The target was the tRNA threonylcarbamoyladenosine biosynthesis protein TsaE from Synergistales.

Target sequence: MNVRRDSSMPLCFSIQSDSEDDTFNLGSQMAPFAYEGLCIILSGELGSGKTVFAKGFASFYSSTPARSPSFTLVNEYPGHIPVVHVDLYRLSETDGYDIGLFDYQKDGCIILVEWGERWSLPPEENLWHISFRRAFPKNERALQNGGNTRLLLSIRCKGEKACNRLAECMEKLQKYWRVSDESDSFS

Starting minibinder sequence: MSKSEIEKLLKDKKDFFKDLDKQFEKAGSPGNSEDMSDEGFKFFRKEYREIRKELKAEIKELEKELKK

Computed backbone of the complex, before any changes:
Amino acid sequence: MNVRRDSSMPLCFSIQSDSEDDTFNLGSQMAPFAYEGLCIILSGELGSGKTVFAKGFASFYSSTPARSPSFTLVNEYPGHIPVVHVDLYRLSETDGYDIGLFDYQKDGCIILVEWGERWSLPPEENLWHISFRRAFPKNERALQNGGNTRLLLSIRCKGEKACNRLAECMEKLQKYWRVSDESDSFS
Amino acid sequence: MSKSEIEKLLKDKKDFFKDLDKQFEKAGSPGNSEDMSDEGFKFFRKEYREIRKELKAEIKELEKELKK
């Protein structure tokens, strides 16, 4: 499937992941297409693969093993592009200023935000938004395969650079992943 | 594709190519001393090299198409 863009249509992609290893590898394979100041919001139910994706993504940039920021709100991972991993699960709604999210972005960090629904002022550009949902085959019971969780990732973007880079990413990934371009479904 | 659509796509791919070169230079300068393990650096180099190679071929193809 060729990735195509129309300047009047928002970009939206869907990717299927069949295991935790797939979700980890998806994160690591998307990381090279990121850039300084990109923000990635990870949304979805508890246990939907957000942290596994974040660990895979961070592993591309950092020798330090990726960890959920369970004891601190913000984990910084050194690298040629620093990665900042934030988990908003334990906060009430925040505008992001009191934990320094905008400063990290201005400093050229890549920001991974779990539970981004709690962020009242997300960026209007330089943004990827990944929604994680558990998926079951229509004609099969989901648990037949011994506990592997099938996930559907819905990926959107804001800002010209972020969307161009997402399109480049999906063009490469569609060779090996079940990628659907959902951009045309709005009409 | 229209000529203006080709020009926009070409600009976007060239911007990405520039970013890849910048990122590779940054990783090379501090090297593996503080930012990345030897194994991680090998993976990073492989991935960037592959993406860069494909992107260069795509840029060349688009430049050729623009001249038609």

All structures and binding outcomes here were predicted by computer, and none was measured experimentally.

## Round 1

The first edits were K22L and K26G in binder helix 1 and E54H in helix 3. The starting design, the initial baseline, could not be placed reliably on TsaE, so its residues had no assignable contacts. The variant underperformed in silico and was dropped. Its placement was also uncertain, leaving no contacts to explain the result.

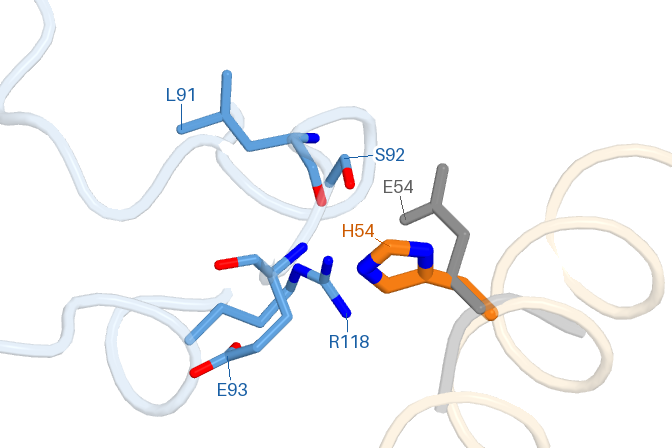
E54H with target L91, S92, E93 and R118, showing the old side chain in gray, the new one in orange and target residues in blue. Each close-up shows one of several predicted models, with close polar atoms joined by dashes; the description keeps to bonds found in a majority of the models.

## Round 2

In helix 3, F43L and Y48W resized two aromatic side chains, and E58A removed a charge. Predicted affinity was lower than the baseline's. No dependable binding mode emerged to show why.

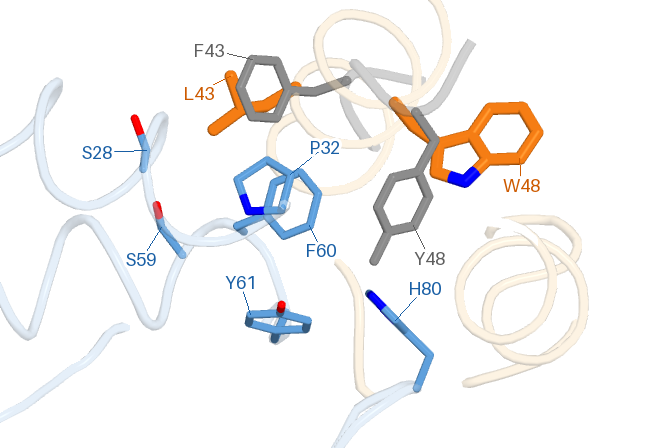
Y48W and F43L with target P32, F60, Y61 and H80.

## Round 3

D12N, K13Y and A27L in helix 1 joined D35W in helix 2, removing charges and adding hydrophobic bulk. The set was predicted to be deleterious. The binder still lacked a clear docking site, suggesting that extra nonpolar surface was not sufficient by itself.

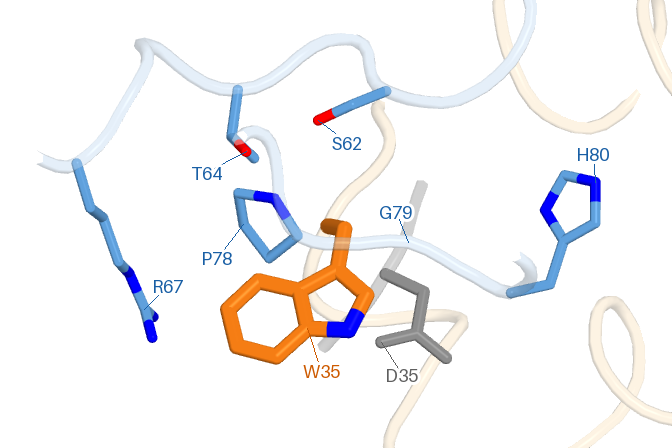
D35W with target S62, T64, P78, G79 and H80.

## Round 4

D19Q neutralized an acid in helix 1, while neighboring L20M and the loop edit M36L exchanged similar hydrophobic residues. This variant underperformed the baseline in silico, with no trustworthy interface to interpret.

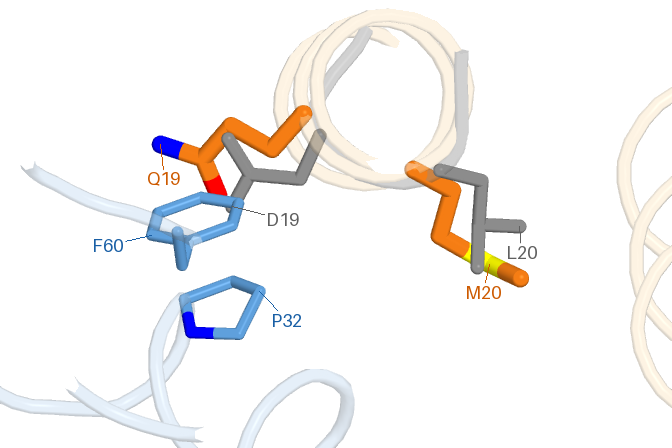
D19Q and L20M on superimposed binders, with target P32 and F60.

## Round 5

Helix 1 received L20A and the conservative K22R, and E50F replaced an acid with an aromatic ring in helix 3. Predicted affinity came out lower, and the binder's position remained unresolved.

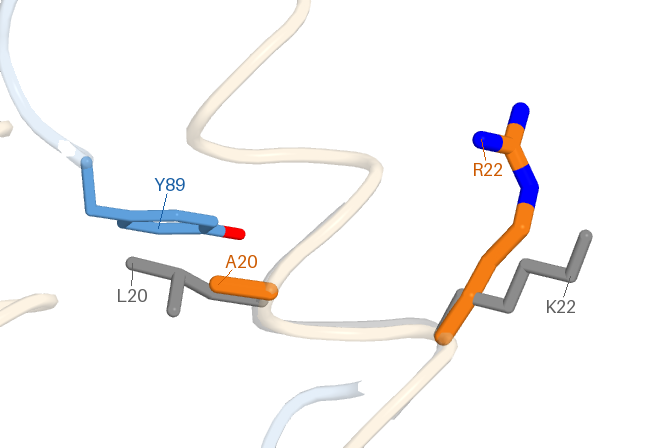
L20A and K22R on superimposed binders, with target Y89.

## Round 6

K8Y, F16V and A27G altered helix 1, and L55Q made a helix 3 position polar. Together they were predicted to be deleterious. Glycine and valine both tend to destabilize helices, a possible cause, though there was no reliable complex in which to check it.

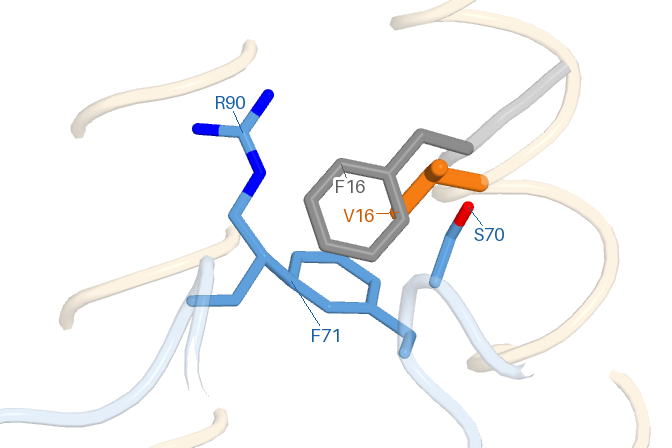
F16V on superimposed binders, with target S70, F71 and R90.

## Round 7

K8R, K22Y and Q23G in helix 1 came with I51S, which swapped a hydrophobic helix 3 side chain for a small polar one. The combination underperformed in silico, and its contacts were too uncertain to offer a reason.

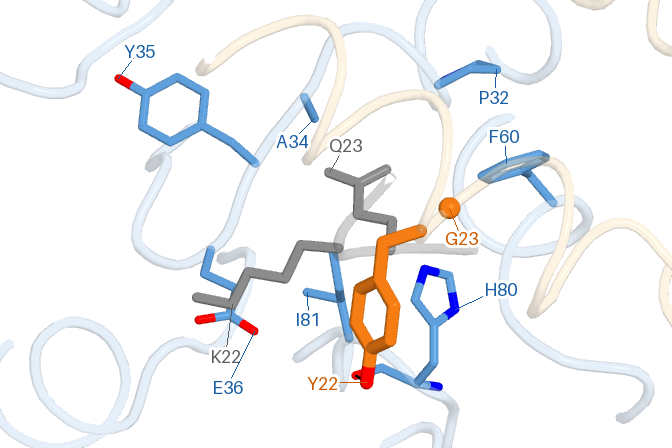
Q23G and K22Y with target Y35, E36, H80 and I81.

## Round 8

L20K added a positive charge to helix 1, while D35A in helix 2 and E50L and E58L in helix 3 removed acids. This more positive binder had lower predicted affinity than the baseline and found no convincing site.

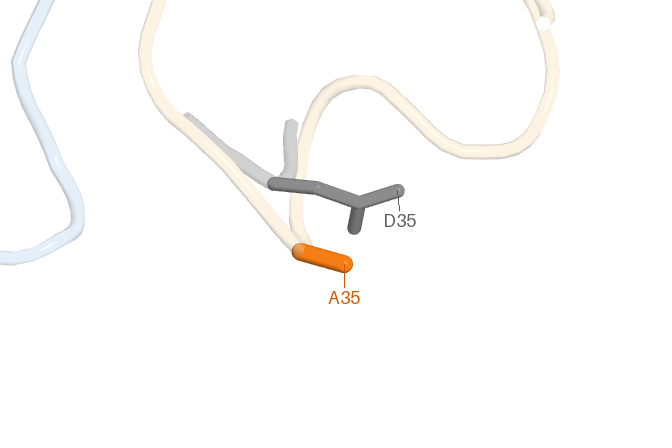
D35A on superimposed binders, with no target residue near enough to draw.

## Round 9

S37G put a flexible glycine in the loop before helix 3, and F44Y added a hydroxyl to a ring within that helix. The pair was predicted to be deleterious. Docking stayed uncertain, and neither edit could be blamed separately.

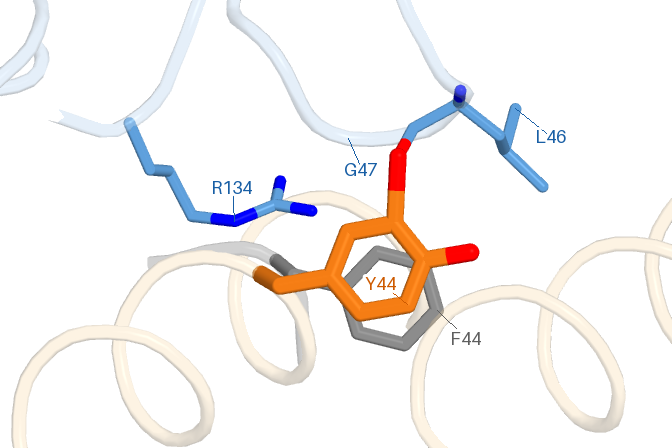
F44Y on superimposed binders, with target L46, G47 and R134.

## Round 10

K8G, D19N and K26M in helix 1 and E54Y in helix 3 each replaced a charged residue with a neutral one. The variant underperformed in silico, without credible contacts to say why. The starting design remained the baseline.

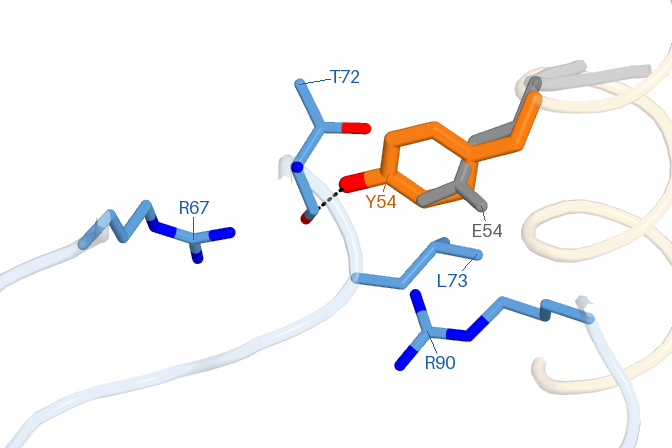
E54Y on superimposed binders, with target R67, T72, L73 and R90.

## Round 11

D35Y in helix 2 and D38P at the start of helix 3 replaced two aspartates whose contacts were unknown. Predicted affinity was higher, and both edits entered the baseline.

The binder now had a defined placement. Its Y35 lay against target P78 and G79 and formed a hydrogen bond with target S63, backbone to backbone. Binder P38 made no consistent contact. A flat ring plausibly suited this proline-glycine loop, while P38 may have steadied the first turn of its helix. Neither edit was tested alone, and another aromatic, D35W, had not rescued the set in round 3.

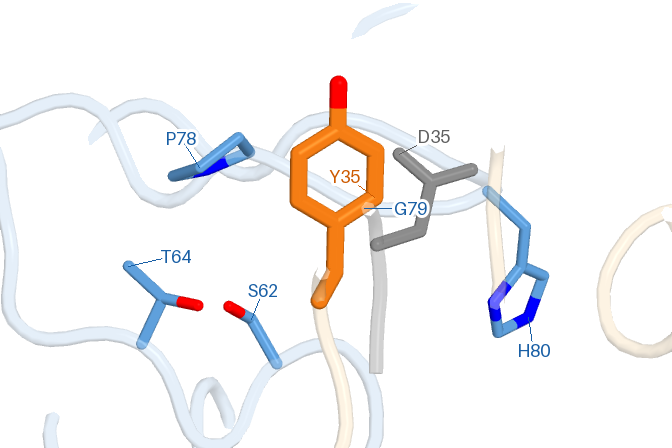
D35Y with target S62, T64, P78, G79 and H80.

## Round 12

This round combined D12E and F16W in helix 1 with L55Y and E58H in helix 3. Binder D12 had hydrogen-bonded to target N164 while sitting near the like-charged E160, and binder F16 had rested against target F33, R165 and E168. Binder L55 had grazed target E168, and binder E58 had faced the target acids E168 and E171.

Predicted affinity was far lower, so the baseline stood. The variant lost its defined placement. Tryptophan may have been too bulky for the space F16 filled, but the other edits could also have been responsible.

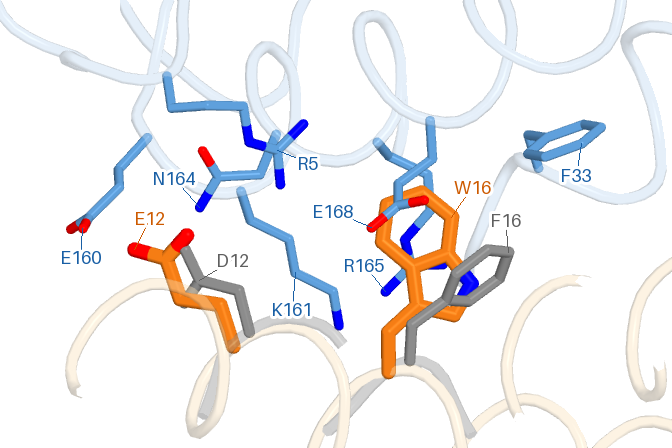
F16W and D12E on superimposed binders, with target F33, E160, N164, R165 and E168.

## Round 13

L20F in helix 1 accompanied F43Y and F44N in helix 3. Binder L20 had only brushed target P32, whereas F43 had contacted target S28 and F60, and F44 had leaned on target F60 and H80.

The edits were predicted to be strongly deleterious and were discarded. No reliable complex remained. Losing one ring and making the other more polar may have disrupted the packing around target F60, although crowding from L20F could not be excluded.

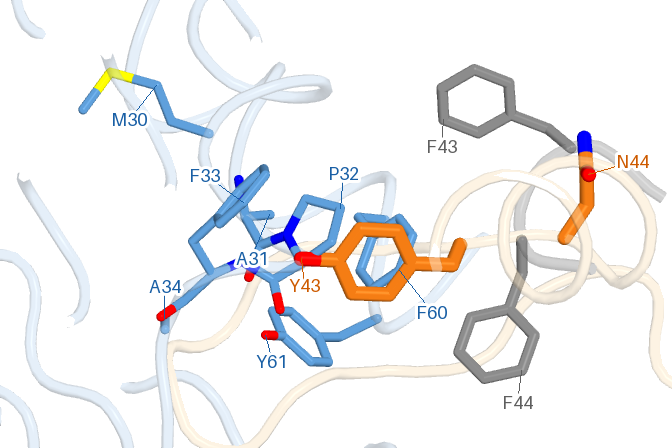
F43Y and F44N on superimposed binders, with target P32, F33, F60 and Y61.

## Round 14

D12S and Q23Y in helix 1 were combined with F44Y in helix 3. Binder D12 had bonded to target N164 near E160, Q23 had touched target I81, and F44 had met target F60 and H80.

The variant outperformed the baseline in silico by a wide margin and replaced it. Binder S12 kept the hydrogen bond to N164 without holding a negative charge near E160. Binder Y23 spread across target Y35, E36 and I81 and hydrogen-bonded to the E36 backbone, while binder Y44 retained the old ring's partners. Elsewhere, binder D15 gained salt bridges to target K161 and R165, and binder K8 lost its bridge to target E160.

Reduced repulsion and broader loop packing were plausible reasons, though their shares could not be separated. F44Y had also appeared in round 9, so it did not guarantee a gain.

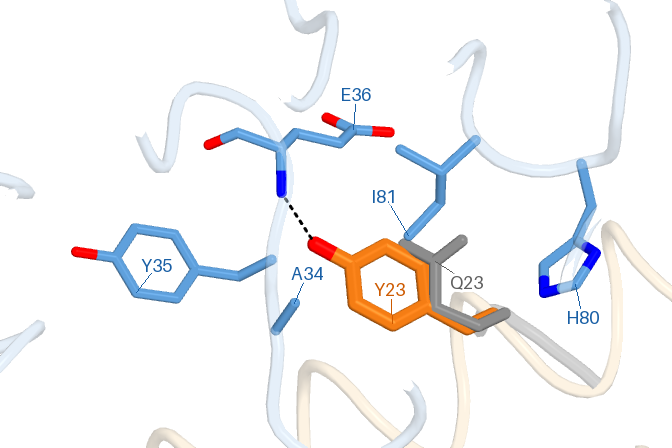
Q23Y with target A34, Y35, E36, H80 and I81.

## Round 15

K26R in helix 1 joined G40N, E47V and E58D in helix 3. Binder K26 had formed a salt bridge with target E36 and touched H80, hydrogen-bonding to its backbone. Binder G40 had no lasting partner, E47 had lain against target F60, and E58 had sat near target E168 and E171.

The set was predicted to be beneficial and became the baseline. Binder R26 preserved the lysine's contacts, N40 added a hydrogen bond to the target S59 backbone, and V47 nestled against target P32 and F60. Binder D58 remained near target E168 but no longer near E171. Binder Y44 gained a hydrogen bond to target H80 and I51 reached target K172, while binder Y48 left target H80 and M36 left target S62. Valine probably suited the nonpolar patch better than glutamate, and the shorter acid may have eased repulsion, but no edit was isolated.

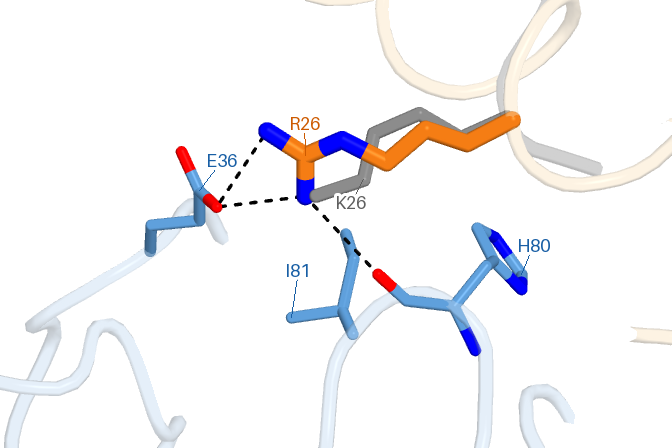
K26R with target E36, H80 and I81.

## The final design

The round 15 design was the best overall, carrying D12S, Q23Y, K26R, D35Y, D38P, G40N, F44Y, E47V and E58D. Its interface was modelled with confidence, and its predicted affinity was far higher than the starting design's.

Final sequence: MSKSEIEKLLKSKKDFFKDLDKYFERAGSPGNSEYMSPENFKFYRKVYREIRKELKADIKELEKELKK

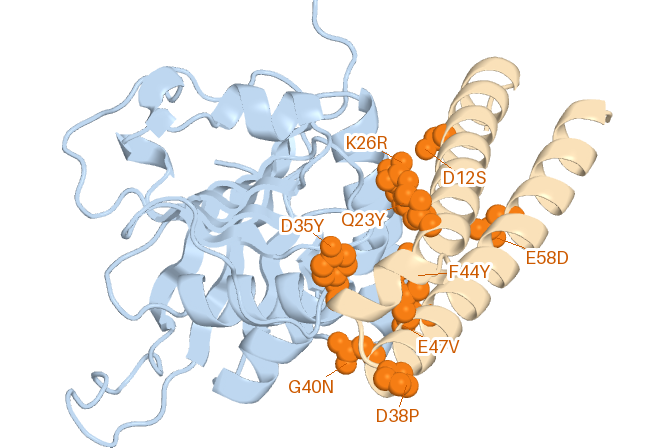
The final complex, with the target pale blue, the binder pale orange and side chains that differ from the start as orange spheres.

The predictions favored a hydrophobic center, with binder F43, Y44 and V47 around target F60, and binder F16 and I51 on target F33. Tyrosines at binder positions 23 and 35 covered target loops, while neutral polar side chains at 12 and 40 hydrogen-bonded to target N164 and the S59 backbone.

Around this center, the favored design paired opposite charges. Binder K22 and R26 met target E36, binder K13 met target E168, binder D19 met target K161 and R165, and binder E50 and E54 met target K172.

Because edits always came in groups, the cautions were tentative. The predictions favored avoiding extra bulk at binder position 16, loss of the ring at 44, and acids at 12 or 47, which faced a target acid and a nonpolar patch, respectively.